The starting design is a nanobody modelled against a bacterial alanine–glyoxylate transaminase, or possibly just one domain of it. The structures are model-generated, and every binding effect is a prediction made by scoring those interfaces, not a measurement.

Target: MDQNGEHLFTGLRELRERHRLIGDVRGSGLMIGCELVTDIGTRQPATQQTAQLIQLCRERGVLIGKGGVDGSVLRIKPPYCITRDDADQILQAIDESLTGLEAVV

Starting nanobody: QVQLVESGGGLVQAGGSLRLSCAASGYTVSDYNHGWYRQAPGKERELVAGINAGSDSTYYADSVKGRFTISRDNAKNTVYLQMNSLKPEDTAVYYCAAVNYRNPSESYWGQGTQVTVSS

Predicted structure:
């Protein structure tokens, strides 16, 4: 994982500190997993919110997959030659989309 | 008792600016996620801007991005929506909403403020 891929992973872990929907962030070689939960204590899967987040990111030009048994894990596969600007775009799209989802009544 | 009071709406010509305020009482704004919604007659209510409880992270709908800015003043316990370059399509009732960050089932709405943009 190059320096820009590490920047993306670190940025996602920092987003967890600001967004209650992020329950866990894991990296494995060329793929990062970000588990979304509706309740940090029970770790109830945020299946609906995951689908909504993927759509919001798509509207911002960022394609993210999903996985996990309950469909609550973002699967982020950065491009082979990811740039710093690409990593920042991914982080910004996720941050803005989560802020929108967390503002919904 | 929790209360959200919107103000700052009115009639403005296209290209003009308005600043909406959402004065909160009964809770601390930094503990809540906030959103500004709007609803035009015959249309569904839409979230136009959001701000995270514990950070400067914001959300904007595509239709307002670059023209509207959401902000928070913790000392005044108030959330703002600065609206620039207004268009007739922005005409709607604007609502402030708050969602408790730690308990998202706890949420509140204001009564709304009318914004009318004339051509």
């Amino acid at each position: 994982m190059d320096q820009n891929g590490e920047h993306l992973f670190t940025g996602l872990r920092e987003l967890r500190e600001r967004h209650r929907l992020i329950g866990d962030v894991r990296g494995s070689g060329l793929m990062i997993g970000c588990e979304l939960v509706t309740d940090i204590g029970t770790r109830q899967p945020a299946t609906q919110q995951t689908a909504q987040l993927i759509q919001l990111c798509r509207e911002r030009g960022v394609l993210i997959g999903k996985g996990g048994v309950d469909g609550s894990v973002l699967r982020i596969k950065p491009p082979y030659c990811i740039t710093r600007d690409d990593a920042d775009q991914i982080l910004q799209a996720i941050d803005e989309s989560l802020t929108g989802l967390e503002a919904v009544v | 008792q929790v209360q959200l009071v919107e103000s700052g709406g009115g009639l403005v010509q296209a290209g003009g600016s308005l600043r909406l305020s959402c004065a909160a009482s009964g809770y601390t704004v930094s503990d809540y996620n906030h959103g500004w919604y709007r609803q035009a007659p015959g249309k569904e209510r839409e979230l136009v801007a959001g701000i995270n409880a514990g950070s400067d992270s914001t959300y904007y709908a595509d239709s307002v991005k670059g023209r509207f800015t959401i902000s928070r003043d913790n000392a005044k316990n108030t959330v703002y929506l600065q609206m620039n370059s207004l268009k007739p399509e922005d005409t709607a009732v604007y609502y402030c909403a708050a969602v408790n960050y730690r308990n998202p089932s706890e949420s509140y709405w204001g009564q709304g403020t009318q914004v009318t943009v004339s051509s």

Residues are numbered sequentially along each chain, not by an antibody scheme. The nanobody lies against the target's last helix and tail. In CDR2, Tyr59 rests on the target's Arg60, Glu96, Thr99 and Gly100, Ser57 hydrogen-bonds to target Asp95, and Asn52 bonds to target Glu102 and the backbone of target Arg18. Asn33 of CDR1 also holds Glu102.

In CDR3, Tyr101 and Pro104 lean on the target's Arg20. The binder's Val99, Ser107 and Trp109 gather around the target's terminal Val105, whose backbone bonds to framework Tyr37.

## Trial 1: I51L and P104G

With I51L in CDR2 and P104G in CDR3, the design is expected to be a weaker binder than the start. Leu51, like the isoleucine before it, only grazes the target's Thr99. Pro104 lay against the target's Arg20, which glycine hardly reaches. Losing that contact and proline's rigidity may explain the drop, though the changes are not tested separately.

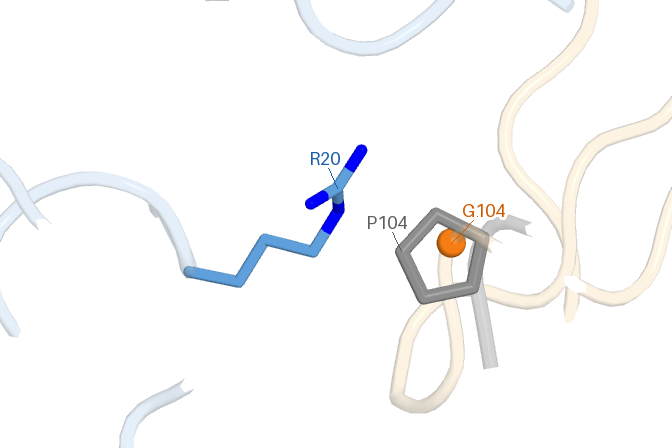
P104G beside target Arg20, with the old side chain in gray, the new one in orange and target residues in blue. Here and below, any dashes link polar atoms that lie close in one sampled model; a bond that most other predictions lack is treated as absent in the text.

## Trial 2: S57L and S107N

The pair S57L and S107N scores below the running best, still the starting design. Leucine has no hydroxyl to keep Ser57's hydrogen bond to the target's Asp95. The nanobody settles into a different pose, with Leu57 against target Leu21, Thr38 and Gln49, while Asn107 touches target Val105 as the serine did. New hydrophobic contacts need not help when the whole binder shifts.

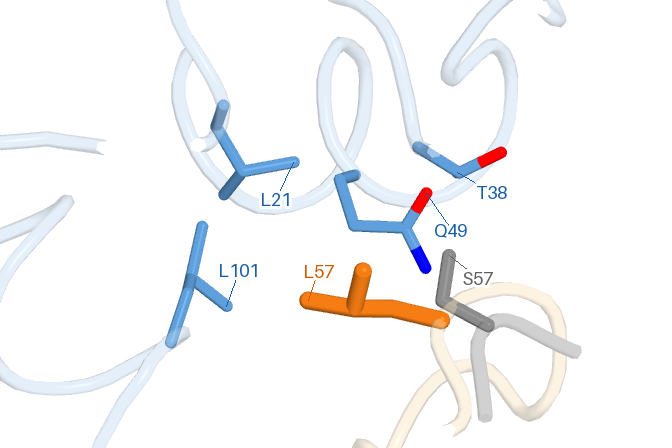
S57L near target Leu21, Thr38 and Gln49, with the old binder laid onto the new pose.

## Trial 3: Y59L and P104I

Making Y59L and P104I together is expected to reduce affinity sharply. No reliable pose emerges, so there are no new contacts to read. The changes remove the broad ring lying across the target's Arg60, Glu96, Thr99 and Gly100, and the proline beside its Arg20. Either loss could matter.

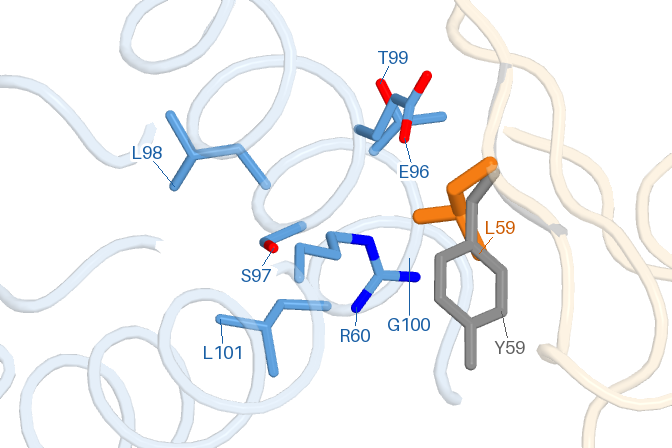
Y59L laid onto the earlier pose, among target Arg60, Glu96, Thr99 and Gly100.

## Trial 4: N33H and V99N

N33H in CDR1 with V99N in CDR3 scores far below the running best, and the model cannot place the nanobody with confidence. Asn33 had bonded to the backbone of the target's Glu102, a geometry that histidine may not reproduce. The second change puts a polar amide where the binder's valine had a nonpolar partner in target Val105.

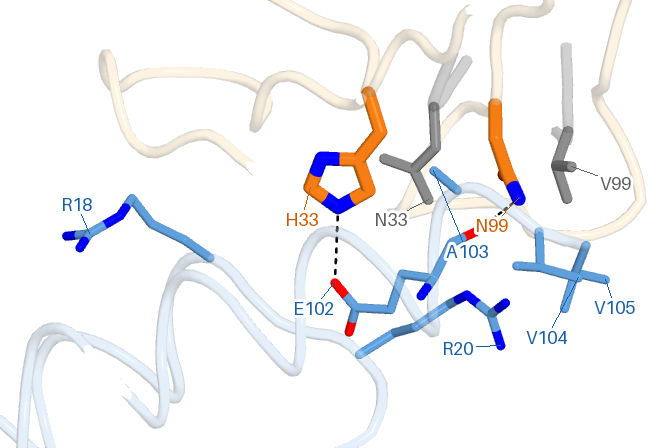
V99N and N33H near target Glu102, Ala103, Val104 and Val105.

## Trial 5: G50A

The single change G50A in CDR2 is expected to enhance affinity. Gly50 only brushed the target's Thr99 and Ala103, whereas alanine sits against Thr99. Its methyl group probably fills a small gap over the helix. With nothing else changed, the credit belongs to Ala50, and this design becomes the running best.

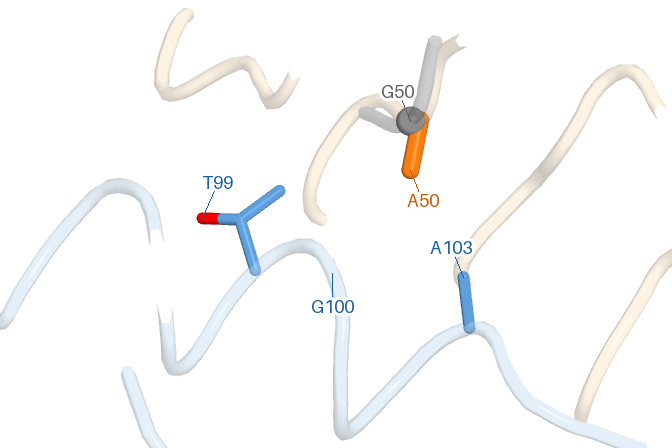
G50A next to target Thr99, Gly100 and Ala103.

## Trial 6: S57K and Y101D

Adding S57K and Y101D gives what is expected to be a much weaker binder, with no dependable pose. On paper both look attractive: lysine near the target's Asp95, and aspartate near its Arg18 and Arg20. But they replace Ser57's short hydrogen bond and Tyr101's packing against both arginines. Complementary charge apparently does not make up for that fit.

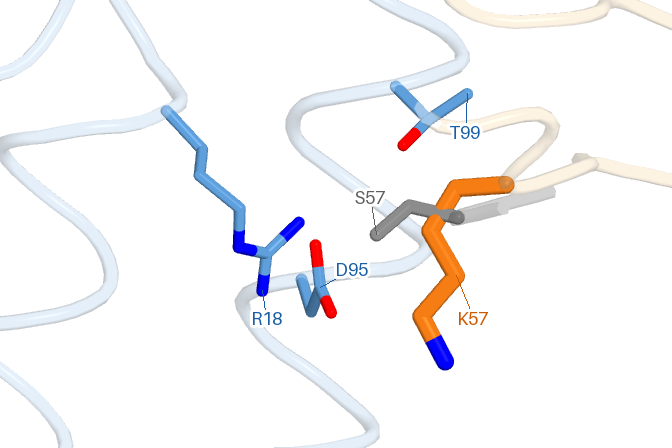
S57K with target Arg18, Asp95 and Thr99.

## Trial 7: S55G and T58I

The CDR2 changes S55G and T58I score below the running best. Gly55 loses serine's faint contact with the target's Arg18, and Ile58 skims target Glu96 and Thr99 as threonine did.

Elsewhere, the binder's Asp56 gains a salt bridge and Ser57 a hydrogen bond to Arg18, and Tyr37 bonds to the backbone of target Val104. However, Asn52 loses its bond to the Arg18 backbone, and Tyr101 no longer rests on that residue. The lost contacts may be worth more than the new ones.

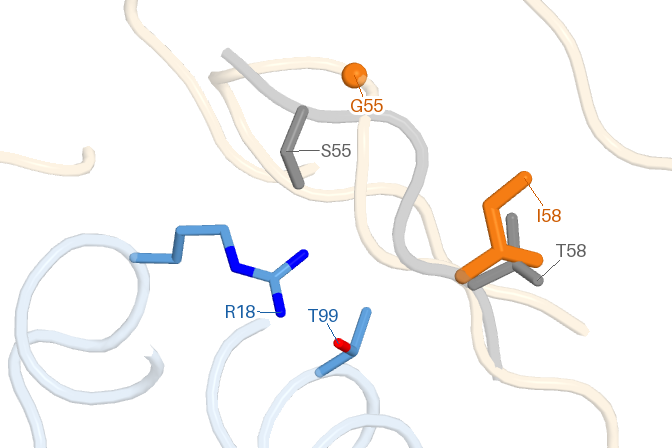
T58I and S55G near target Arg18 and Thr99.

## Trial 8: N33G and Y59D

Combining N33G with Y59D is expected to reduce affinity greatly, and the model finds no convincing placement. Glycine removes the side chain that held the target's Glu102. Aspartate removes the ring from the helix surface and brings a negative charge toward target Glu96, which may offset any attraction to target Arg60.

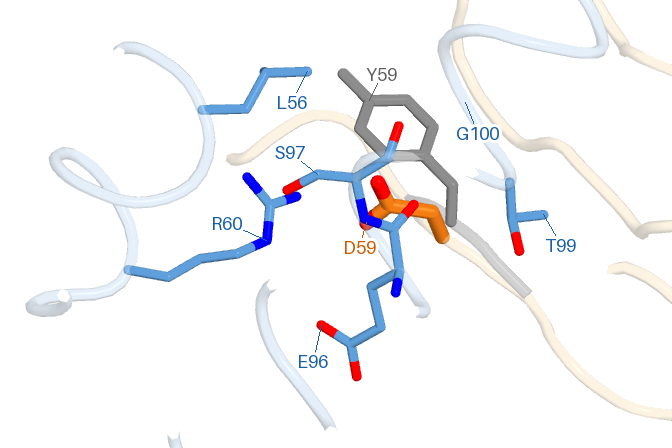
Y59D laid onto the earlier pose, near target Arg60, Glu96, Thr99 and Gly100.

## Trial 9: N33T and P104Y

A design carrying N33T and P104Y scores far below the running best. Thr33 touches the target's Glu102 and Ala103 but lacks asparagine's backbone hydrogen bond. Tyr104 trades proline's contact with target Arg20 for packing and a backbone bond at target Leu21. The binder's Leu47 gains contact with Ala103, while its Tyr101 comes away from target Arg18. Those losses may contribute, but the contacts do not clearly explain so large a fall.

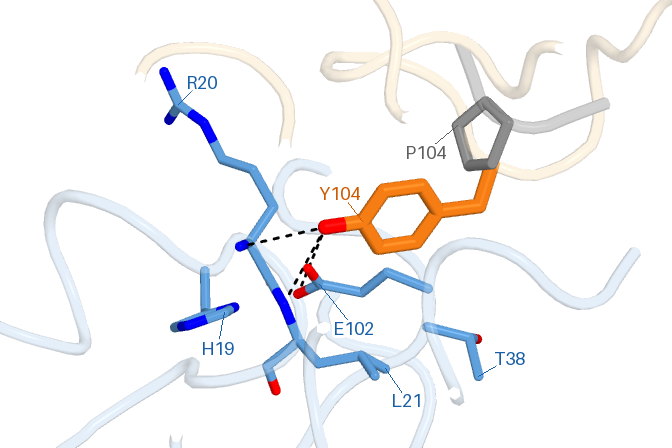
P104Y with target Arg20, Leu21 and Thr38.

## Trial 10: N52D and Y101E

With N52D and Y101E, the nanobody is expected to be a far weaker binder, and its position becomes uncertain. Asn52's amide can donate a hydrogen bond to the backbone of the target's Arg18, which aspartate's carboxylate cannot. Glutamate takes away the ring that lay on target Arg18 and Arg20. These arginines have acidic neighbors, Glu17 and Glu102, so the patch may welcome negative charge less than it appears to.

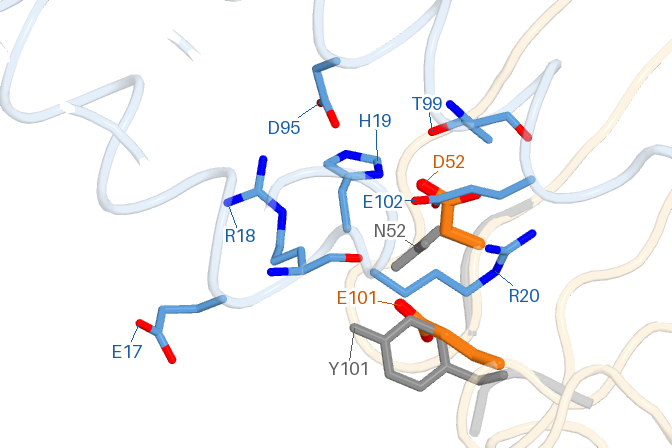
Y101E and N52D laid onto the earlier pose, near target Glu17, Arg18, Arg20 and Glu102.

## Trial 11: G54V and Y101F

G54V in CDR2 together with Y101F in CDR3 scores above the running best. Gly54 had no consistent contact, and valine now lies against the target's Arg18, whose long stem offers a nonpolar surface. Phe101 keeps a ring on Arg18, though it no longer packs against target Arg20. The new valine contact is a plausible source of the gain, but it is not isolated. Both changes are carried forward.

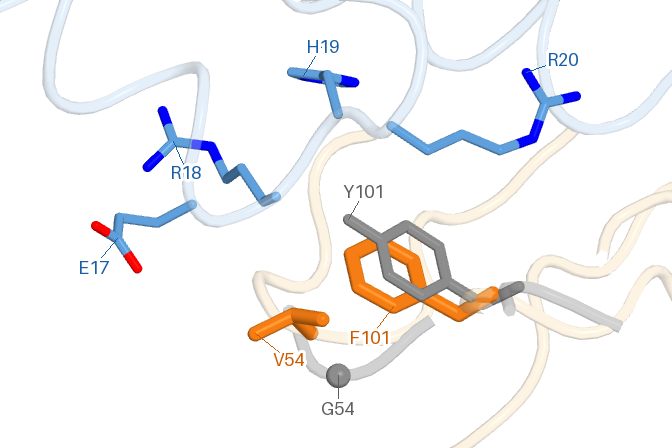
Y101F and G54V around target Arg18, His19 and Arg20.

## Trial 12: Y59L and F101W

Y59L paired with F101W is expected to reduce affinity steeply. Leu59 keeps the target's Glu96 and Gly100 and reaches its Ser97, but gives up its Thr99. Trp101 stays on target Arg18 and adds a bond to its backbone. The binder's Tyr37 loses its bond to target Val105, although a like-charge approach between binder Asp62 and target Glu59 also disappears. Both designs containing Y59L have fared very poorly, which casts suspicion on leucine without clearing tryptophan.

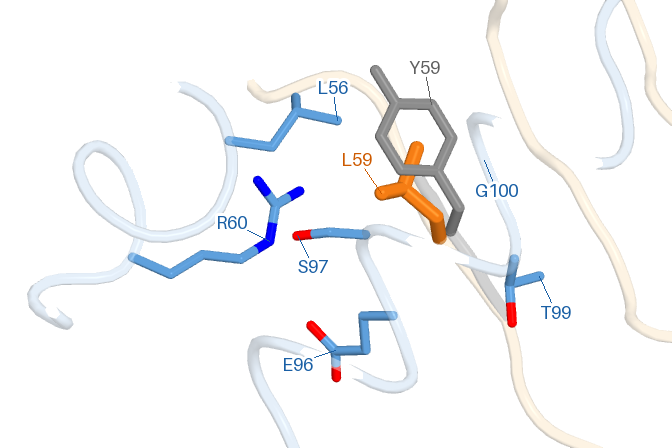
Y59L among target Glu96, Ser97, Thr99 and Gly100.

## Trial 13: H34N and N52W

Introducing H34N and N52W leaves the design far below the running best in score. His34 had only glanced off the target's Ala103, and Asn34 makes no lasting contact. Trp52 gives up the bond to the backbone of target Arg18. In an altered pose, it bonds to the backbone of target Glu102 and Ala103 and lies against Glu102 and Val104. The large ring probably does not fit where asparagine sat.

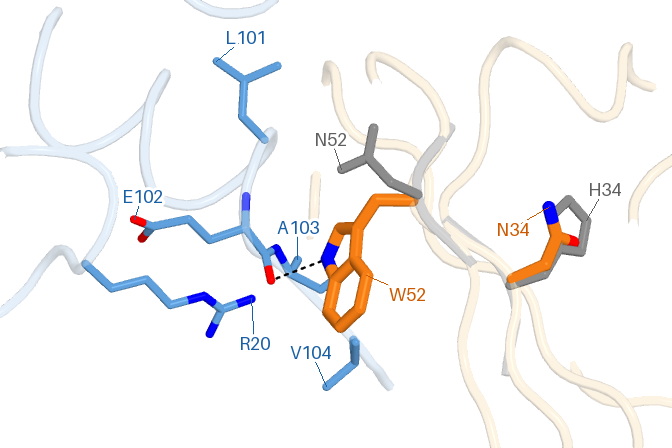
N52W and H34N near target Glu102, Ala103 and Val104, with the old binder laid onto the new pose.

## Trial 14: N33R and G35Y

The changes N33R and G35Y are expected to make a much weaker binder, for which no trustworthy pose appears. Asn33 rested on the target's Glu102, and Gly35 just reached its Ala103. Arginine could in principle pair with the glutamate, but both replacements add considerable bulk and may crowd the end of the helix.

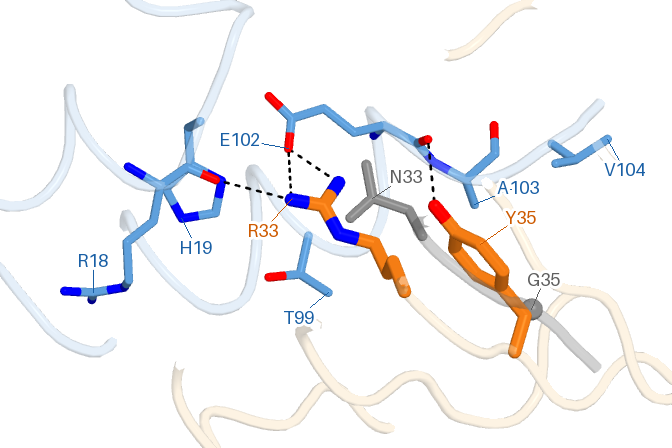
G35Y and N33R beside target Thr99, Glu102 and Ala103.

## Trial 15: F101Y and P104R

Making F101Y and P104R in CDR3 is expected to enhance affinity. Where phenylalanine only lay on the target's Arg18, the restored tyrosine covers Arg18 and Arg20 and hydrogen-bonds to the backbone of target Glu17 and Arg18. Arg104 reaches target Thr38 in place of proline's contact with Arg20, and the binder's Arg102 now packs against Arg20 despite their shared charge. The loop seems to fit better as a whole, though neither change can take sole credit. Both join the running best.

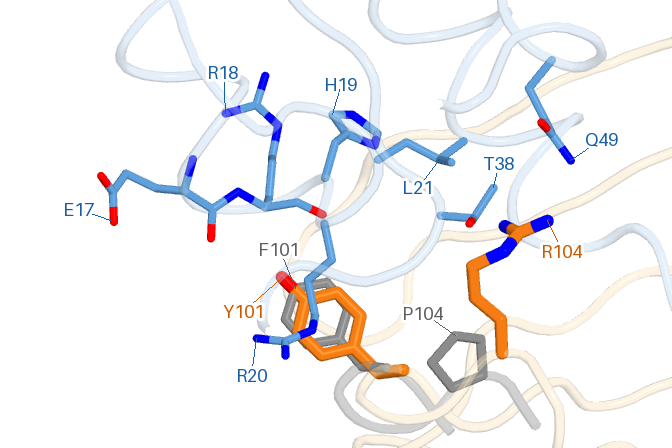
F101Y and P104R with target Glu17, Arg18, Arg20 and Thr38.

## Trial 16: N33R and I51D

N33R, this time with I51D, scores far below the running best and yields no credible pose. Arginine again replaces the compact residue on the target's Glu102. Ile51 hardly met target Thr99, but this position usually faces a nanobody's core, so a charge there may disturb CDR2 from within.

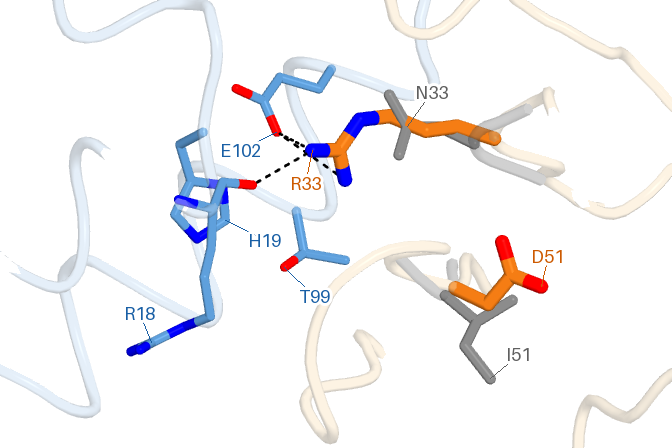
N33R and I51D near target Arg18, Thr99 and Glu102.

## Trial 17: Y101R and R104K

Together, Y101R and R104K are expected to reduce affinity substantially. Arg101 keeps a bond to the backbone of the target's Glu17, but loses the bond to target Arg18 and the packing on Arg18 and Arg20, whose charge it shares. Lys104 does not hold arginine's contact with target Thr38, so even a swap that conserves charge can drop a contact.

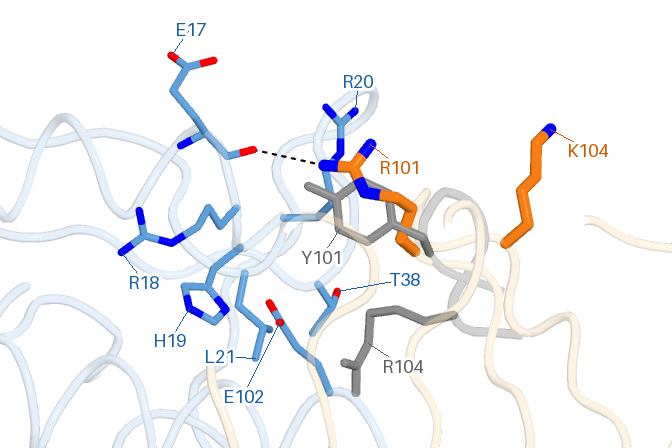
Y101R and R104K with target Glu17, Arg18, Arg20 and Thr38.

## Trial 18: Y101T and R102I

With Y101T and R102I, the design scores far below the running best. Thr101 loses tyrosine's backbone bonds and packing, and both new residues merely graze the target's Arg20. The binder's Arg104 also leaves target Thr38, while its Leu47 gains contact with target Ala103. Isoleucine removes a like-charge pairing with Arg20, but that relief seems small beside the loosening of CDR3.

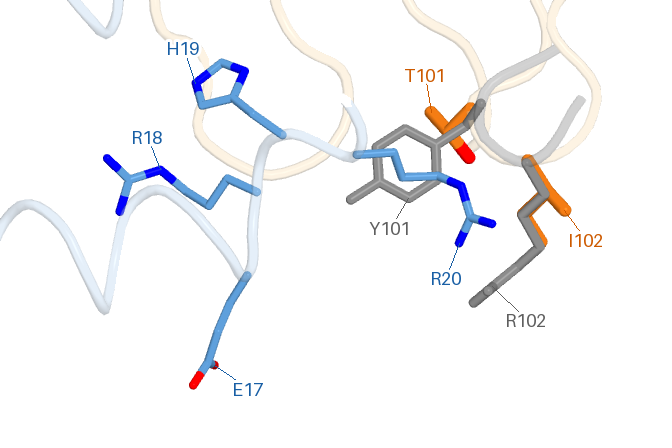
Y101T and R102I facing target Glu17, Arg18 and Arg20.

## What this target wants

The overall best is the design from trial 15, which differs from the start by G50A, G54V and P104R. Its interface is modelled with confidence, and it is expected to be a far stronger binder than the start.

Final nanobody: QVQLVESGGGLVQAGGSLRLSCAASGYTVSDYNHGWYRQAPGKERELVAAINAVSDSTYYADSVKGRFTISRDNAKNTVYLQMNSLKPEDTAVYYCAAVNYRNRSESYWGQGTQVTVSS

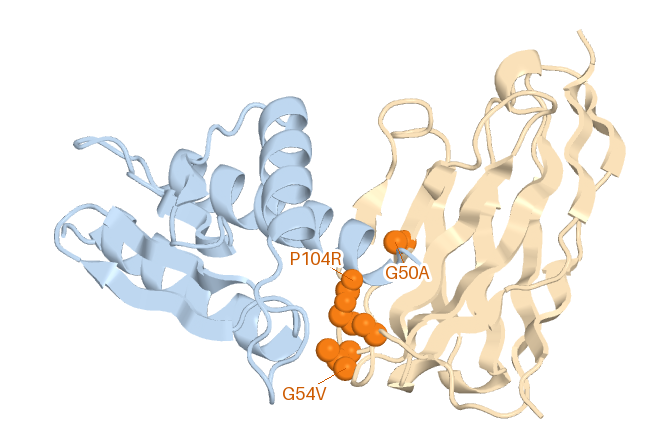
The whole final complex, with the target in pale blue, the binder in pale orange and the side chains that differ from the start as orange spheres.

Along the target's last helix, the predictions favor alanine at binder position 50 against Thr99, tyrosine at 59 across Arg60, Glu96, Thr99 and Gly100, serine at 57 bonding to Asp95, and asparagine at 33 against Glu102. The binder's Tyr37, Val99, Ser107 and Trp109 continue to hold the target's tail.

Around the target's Arg18 and Arg20, the predictions favor close packing and backbone hydrogen bonds. That means asparagine at binder position 52, valine at 54 and a six-membered aromatic ring at 101, tyrosine in the best design. Arginine at 104 extends the contact to target Thr38.

The predictions disfavor replacing the binder's Asn33 or Tyr59, adding bulk at 35 or 52, putting charged or small side chains at 101, and choosing a charge only because an opposite one lies nearby. Only Ala50 is tested alone, so the other preferences are inferences from paired changes and modelled contacts.